Student: The target is the LexA repressor DNA-binding domain-containing protein from Paenibacillus, and the binder is a nanobody. How does the starting design sit on it? These are the two sequences, each numbered from 1 along the chain shown.
Target: MKPLSKRQYAALQAIIKLSEDHGYPPTVREIMKEIELTSSSTVQVLLDKLEAKGYIKREGKTPRALTVLIRA
Starting nanobody: EVQLQASGGGLVQAGGSLRLSCAASGSLDDSWSRAWYRQSPGKERELVAKSKRGIIKYADSVKGRFTISNDAAKNTVDLQMNSLKPEDTAVYYCNALKIGFEDGPLGIEAVWGQGTQVTVSS

Structure prediction before any mutation:
Amino acid sequence: MKPLSKRQYAALQAIIKLSEDHGYPPTVREIMKEIELTSSSTVQVLLDKLEAKGYIKREGKTPRALTVLIRA
Amino acid sequence: EVQLQASGGGLVQAGGSLRLSCAASGSLDDSWSRAWYRQSPGKERELVAKSKRGIIKYADSVKGRFTISNDAAKNTVDLQMNSLKPEDTAVYYCNALKIGFEDGPLGIEAVWGQGTQVTVSS
Repeated sequence: MKPLSKRQYAALQAIIKLSEDHGYPPTVREIMKEIELTSSSTVQVLLDKLEAKGYIKREGKTPRALTVLIRA
Repeated sequence: EVQLQASGGGLVQAGGSLRLSCAASGSLDDSWSRAWYRQSPGKERELVAKSKRGIIKYADSVKGRFTISNDAAKNTVDLQMNSLKPEDTAVYYCNALKIGFEDGPLGIEAVWGQGTQVTVSS
């Protein structure tokens, strides 16, 4: 897989940790708080890059498609 | 497809015991964590107990009183609740979670059972 920036790696680890803590994938806002960012658009860009690099996949059909990460 | 069915809730007096059971309709290998969560009215759902590959975690409020276990013969994940207190009153939910990169991107698969009501009276 392609390498991650420090911030991209932090976002990925937050997704894993929050999913394990809660029992379901986190929202963008939950990720934002976990990695101490103040902008949801910044988190969305991080998620876009993670997806483009093949680390995550987002499904548009789910009720939480805008804020929730879904495995393939 | 894995489905979960929680049962065993009810009304019990403080100091009493209940055993919750979560039956799985599909196979859950050791890559799945199994957990019980609870939710009281007006509060967020909180973790009660979690088990993955023999590693068990409990909420501080239930340590020493609650025990999570697997019953392979019944294909269930059980929660034995002893020394119950009124503050344990909640809807209890079982959960199975699988996270990994086995086939490419990060996979997060979460399954939730229906809740079962536990009410502890003084």

Tutor: Structures and outcomes alike are computed here, not measured: a model predicts each complex and how good its interface looks. In that picture, the nanobody's long CDR3 does most of the work. Its Phe101 and Leu106 reach a greasy patch on the target that includes Leu12, Ile16, Tyr55 and Ile56, and Leu106 also pairs backbone to backbone with the target's Tyr55. Nearby, CDR3 residues Ile99 and Ile108 rest against the target's Ser19. Around the target's Gly23, polar side chains matter: the binder's Tyr37, Asn95 and Trp112 all hydrogen-bond to its backbone, while Lys50 in CDR2 does the same to the backbone of the target's Glu20.

Student: Take Lys98 in CDR3 first. What does Lys98→Tyr do?

Tutor: The modelled interface deteriorates, so Lys98 stays. Lys98 has no lasting contact with the target, and the model finds no reliable placement for Tyr98. The contacts therefore don't explain the loss.

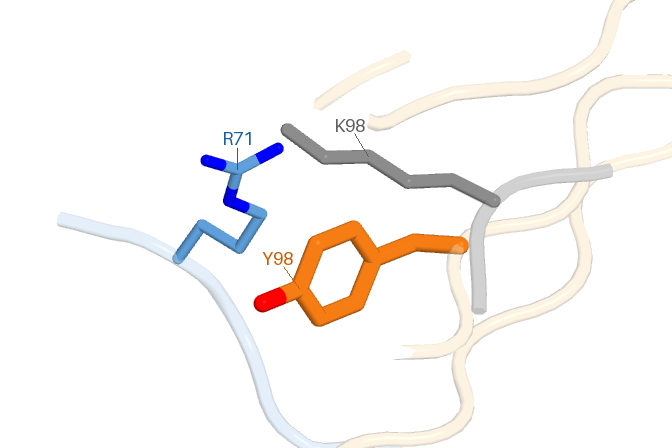
Lys98→Tyr in close-up, with the old side chain in gray, the new one in orange and the target's Arg71 in blue. These views use one predicted model apiece and draw its polar contacts as dashes; the text counts only contacts that most of the models share.

Student: Next door, Ile99 lies against the target. How does Ile99→Phe fare?

Tutor: It brings a predicted loss, and the best design so far is unchanged. Ile99 touches the target's Ser19 and Glu20, whereas Phe99 has no dependable modelled position. A likely reason is size: the bulkier ring may not fit where isoleucine does.

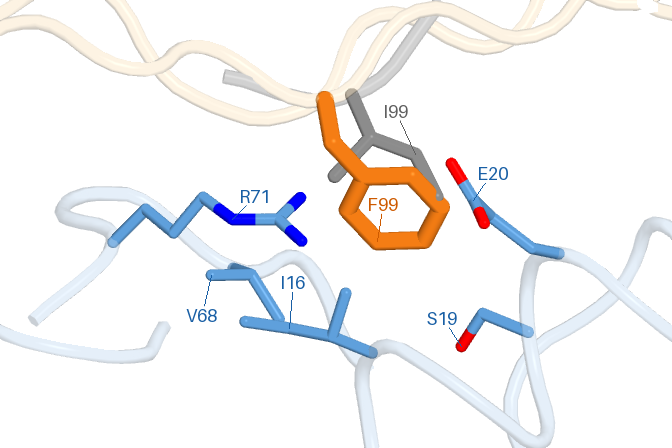
Ile99→Phe beside the target's Ile16, Ser19, Glu20, Val68 and Arg71.

Student: And Leu106, deeper in the greasy patch, as Leu106→Glu?

Tutor: The interface gets worse in the model, and leucine is kept. Leu106 presses on the target's Ile16 and Ile56 while its backbone pairs with Tyr55. No trustworthy pose emerges for Glu106. Probably a negative charge is poorly suited to such oily neighbours.

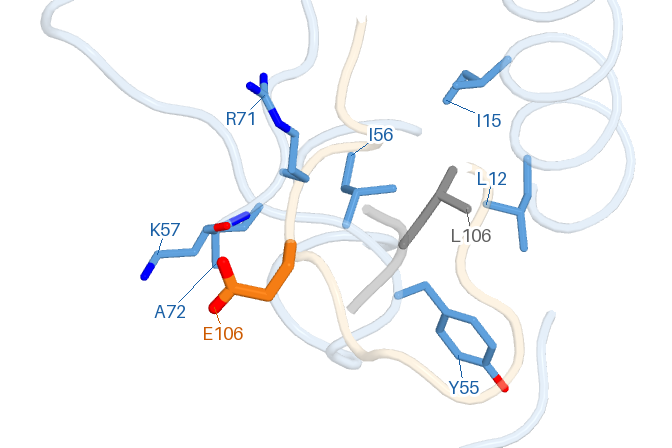
Leu106→Glu, laid onto the earlier design's pose, near the target's Leu12, Ile15, Tyr55, Ile56, Lys57, Arg71 and Ala72.

Student: What if that position stays greasy but grows, with Leu106→Trp?

Tutor: That variant is also predicted to be worse, so Leu106 remains. The leucine's contacts with Ile16 and Ile56 are the ones at stake, and the model can't place Trp106 with confidence. Since tryptophan is hydrophobic, its much larger size is the likelier problem.

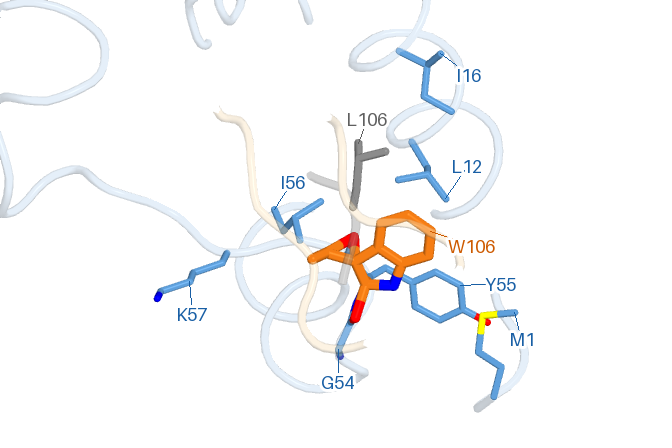
Leu106→Trp with the target's Met1, Leu12, Ile16, Gly54, Tyr55, Ile56 and Lys57.

Student: Back at position 99, Ile99→Val is a gentler mutation. What happens?

Tutor: Even this one costs the modelled interface, and Ile99 is retained. Isoleucine covers the target's Ser19 and Glu20; valine, one carbon shorter, has no clear predicted placement. With phenylalanine losing too, the site seems to favor isoleucine's particular size.

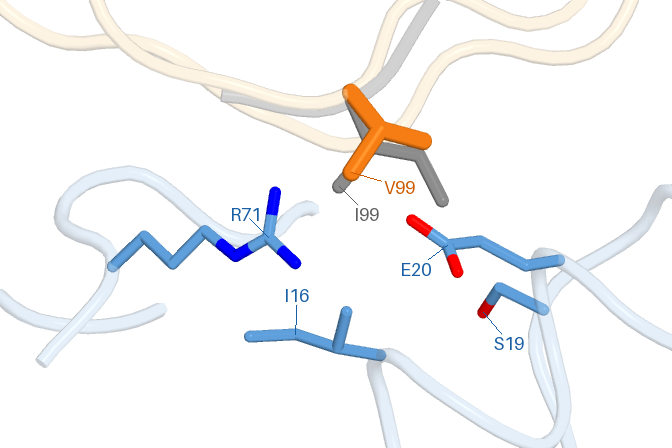
Ile99→Val near the target's Ile16, Ser19, Glu20 and Arg71.

Student: Pro105 sits at the edge of the patch. What does Pro105→Val change?

Tutor: The modelled interface improves, and Val105 is carried forward. Valine touches the same target residues as proline did, Ile56 and Lys57. The differences lie nearby: the binder's Phe101 gives up Tyr55 for Ile16, and Leu106 adds Ile15. Perhaps the gain comes from these neighbours meeting more of the target's hydrophobic surface.

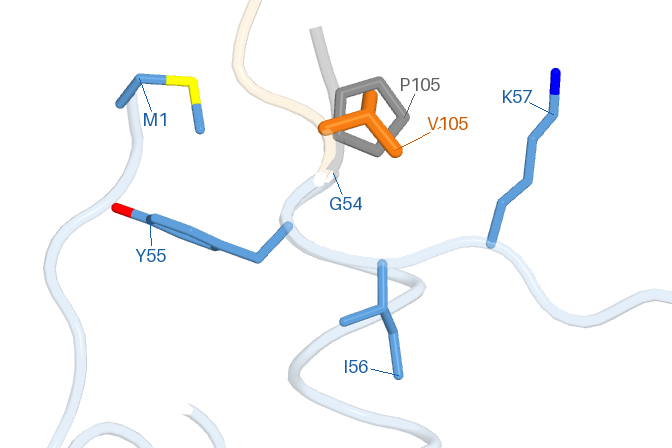
Pro105→Val with the target's Met1, Gly54, Tyr55, Ile56 and Lys57.

Student: With Val105 in place, what about Leu97→Pro, near the target's Gly23?

Tutor: A large predicted loss, so Leu97 stays. Leu97 lies against Gly23, and Pro97 gets no firm position in the model. Proline is still nonpolar, so its rigid ring, which limits how the loop can bend, is a plausible culprit.

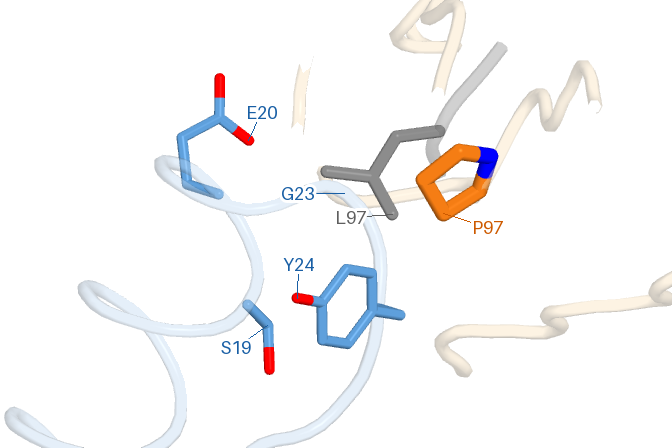
Leu97→Pro near the target's Ser19, Glu20, Gly23 and Tyr24.

Student: Leu97→Asn avoids that rigidity. How does it do?

Tutor: It is again much worse in the model, and the design keeps leucine. The contact with the target's Gly23 is no longer confidently predicted. Here the likely trouble is polarity, as asparagine swaps a greasy side chain for an amide.

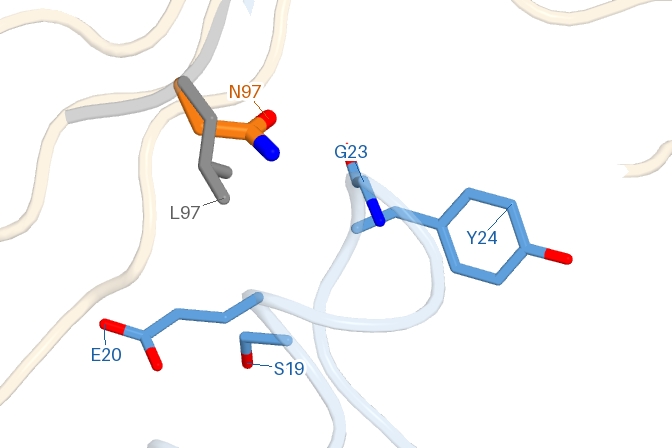
Leu97→Asn, laid onto the earlier design's pose, with the target's Ser19, Glu20, Gly23 and Tyr24.

Student: Ala110 is near the end of CDR3. What does Ala110→Asn do?

Tutor: The modelled interface deteriorates sharply, and Ala110 holds its place. The alanine rests on the target's Tyr24, but Asn110 cannot be positioned reliably. A polar amide is probably a weak partner for that aromatic ring.

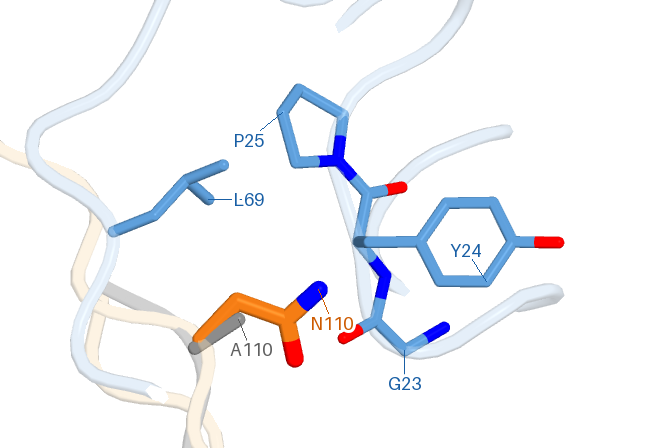
Ala110→Asn, laid onto the earlier design's pose, near the target's Gly23, Tyr24, Pro25 and Leu69.

Student: Now CDR2: Lys50→Trp?

Tutor: This is another large predicted loss, and lysine is kept. Lys50's side chain hydrogen-bonds to the backbone of the target's Glu20, and the model gives no secure placement for Trp50. The mutation removes a positive charge beside an acidic residue, which may be part of the cost.

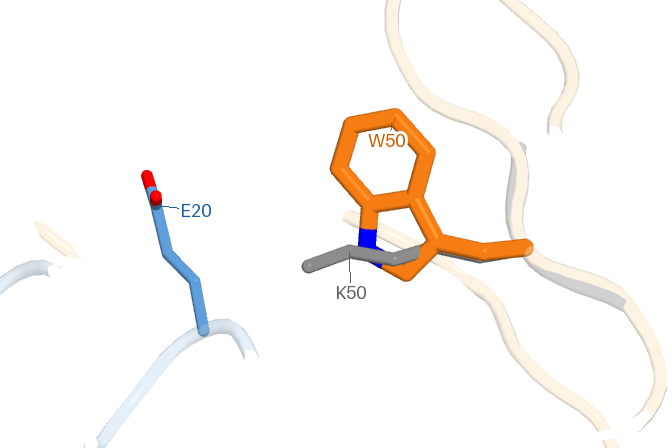
Lys50→Trp, laid onto the earlier design's pose, with the target's Glu20.

Student: Does Phe101 need its ring? Consider Phe101→Leu.

Tutor: The prediction is far worse without it, so Phe101 stays. In the best design so far, it covers the target's Leu12 and Ile16, and Leu101 has no settled pose. Leucine is hydrophobic too, so the smaller, non-aromatic side chain perhaps fills the space less well.

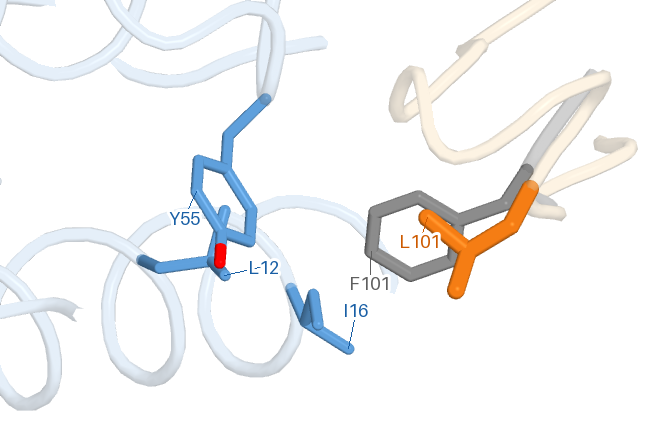
Phe101→Leu with the target's Leu12, Ile16 and Tyr55.

Student: Return to position 110, this time with Ala110→Trp.

Tutor: A predicted gain, and Trp110 joins the best design so far. Alanine touches only the target's Tyr24; tryptophan reaches both Tyr24 and Pro25. Elsewhere, the binder's Leu106 and Ile108 pick up Val68, though Leu106 lets go of Ile15. A large aromatic surface seems to suit Tyr24 and Pro25.

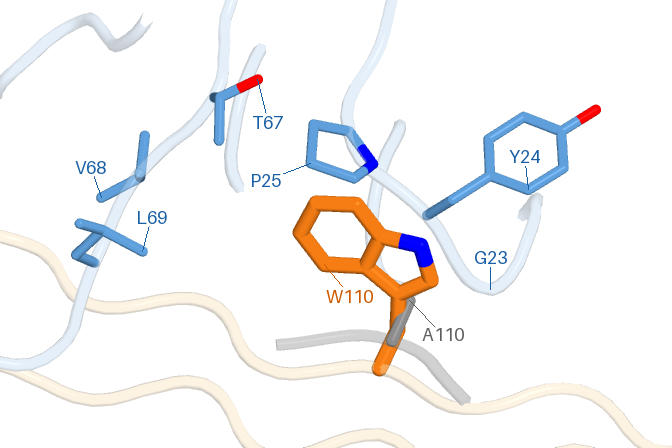
Ala110→Trp near the target's Gly23, Tyr24, Pro25, Thr67, Val68 and Leu69.

Student: Could Lys98→Tyr behave differently now that Val105 and Trp110 are present?

Tutor: On this background the modelled interface is much worse, and Lys98 remains. As before, lysine makes no lasting contact and Tyr98 has no dependable pose, so the contacts offer no explanation.

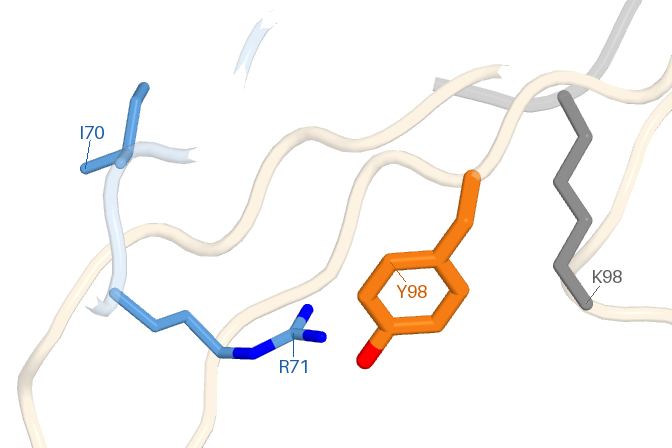
Lys98→Tyr with the target's Ile70 and Arg71.

Student: Gly107 follows Leu106 in the loop. What about Gly107→Val?

Tutor: The modelled interface improves, and Val107 is carried forward. Oddly, the new side chain isn't the one doing the touching: Gly107 only grazes the target's Val68, Leu69 and Ile70, and Val107 has no steady contact at all. Meanwhile Leu106 regains Ile15 and loses Val68. That exchange doesn't clearly account for the gain.

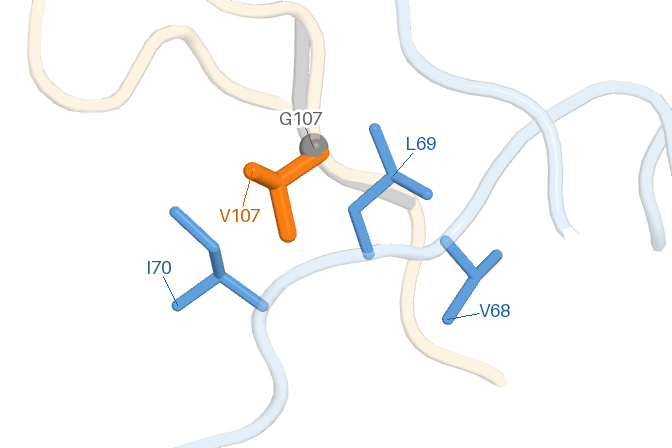
Gly107→Val near the target's Val68, Leu69 and Ile70.

Student: Asn95→Asp is nearly the same shape. Does it matter?

Tutor: It matters a great deal: the predicted loss is large, and Asn95 stays. Asparagine's side chain hydrogen-bonds to the backbone of the target's Gly23, while Asp95 has no reliable placement. With size almost unchanged, the added negative charge is the likely reason.

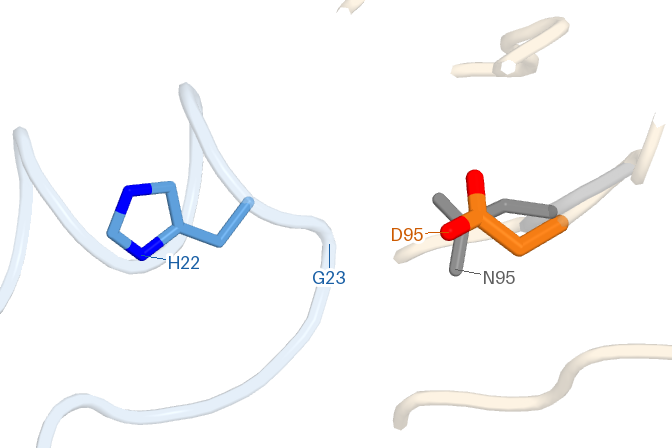
Asn95→Asp, laid onto the earlier design's pose, with the target's His22 and Gly23.

Student: One variant combines three mutations: Ile55→Thr in CDR2, plus Lys98→Tyr and Trp110→Tyr in CDR3. What then?

Tutor: Together they give a predicted gain, and all three are carried forward. Neither position 55 nor position 98 has a steady target contact before or after. Tyr110 keeps Tyr24 and Pro25 but drops Trp110's contact with Val68. The contacts don't explain the improvement, and no single mutation can claim it.

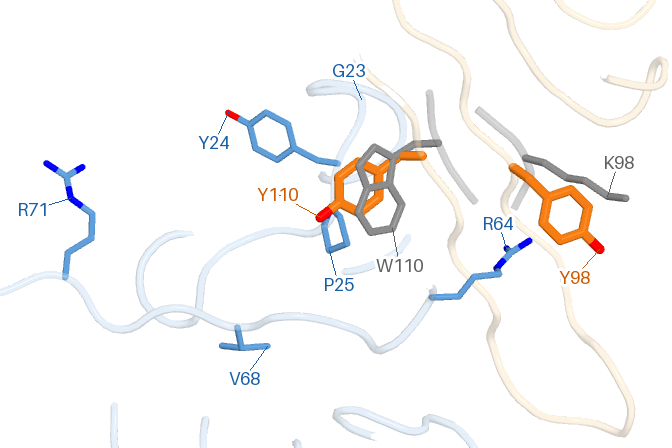
Trp110→Tyr and Lys98→Tyr near the target's Gly23, Tyr24, Pro25, Arg64, Val68 and Arg71.

Student: So which design ends up best?

Tutor: That three-mutation variant, which also carries Val105 and Val107. Its modelled interface is far better than the starting design's, and the model is confident in it, though whether it really binds is unknown.
Final nanobody: EVQLQASGGGLVQAGGSLRLSCAASGSLDDSWSRAWYRQSPGKERELVAKSKRGTIKYADSVKGRFTISNDAAKNTVDLQMNSLKPEDTAVYYCNALYIGFEDGVLVIEYVWGQGTQVTVSS

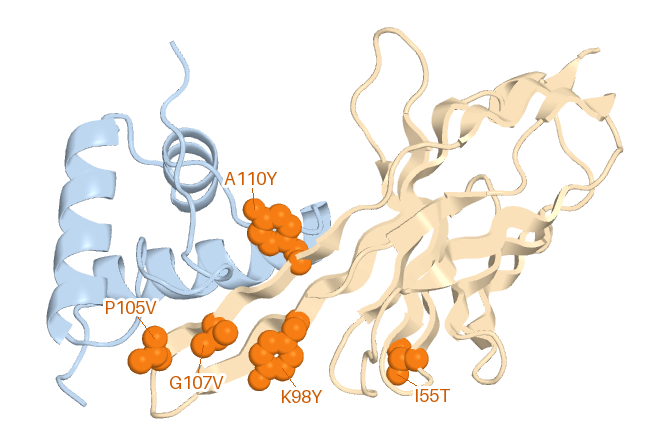
The whole final complex, with the target in pale blue, the binder in pale orange and the side chains that differ from the start as orange spheres.

Student: What does this target want from a binder, then?

Tutor: The predictions favor a hydrophobic CDR3 core. Leu106 meets the target's Leu12, Ile15, Ile16 and Ile56, and both a charged and a much bulkier replacement lose there. Phe101 beats leucine, Ile99 beats both valine and phenylalanine, and Leu97 beats proline and asparagine. At 105, valine is preferred to proline.

Around the target's Tyr24 and Pro25, position 110 favors an aromatic: tryptophan beats alanine, and asparagine does badly. Tyrosine also works there, but only as part of the triple variant, so its own merit is unsettled.

The polar anchors deserve care. Asn95 should stay neutral, and Lys50 shouldn't become tryptophan. Tyr37 and Trp112 also hydrogen-bond to the target's backbone, so keeping them is sensible, though no variant tests them.

Some lessons stay open. Val107 is favored over glycine without a clear contact to explain it. Tyr98 loses twice alone yet appears in the best design, so its effect may depend on its companions, and Thr55 is never tested by itself. What the predictions advise against is plainer: charge in the greasy patch, polar side chains at 97 or 110, and changes of size at 99.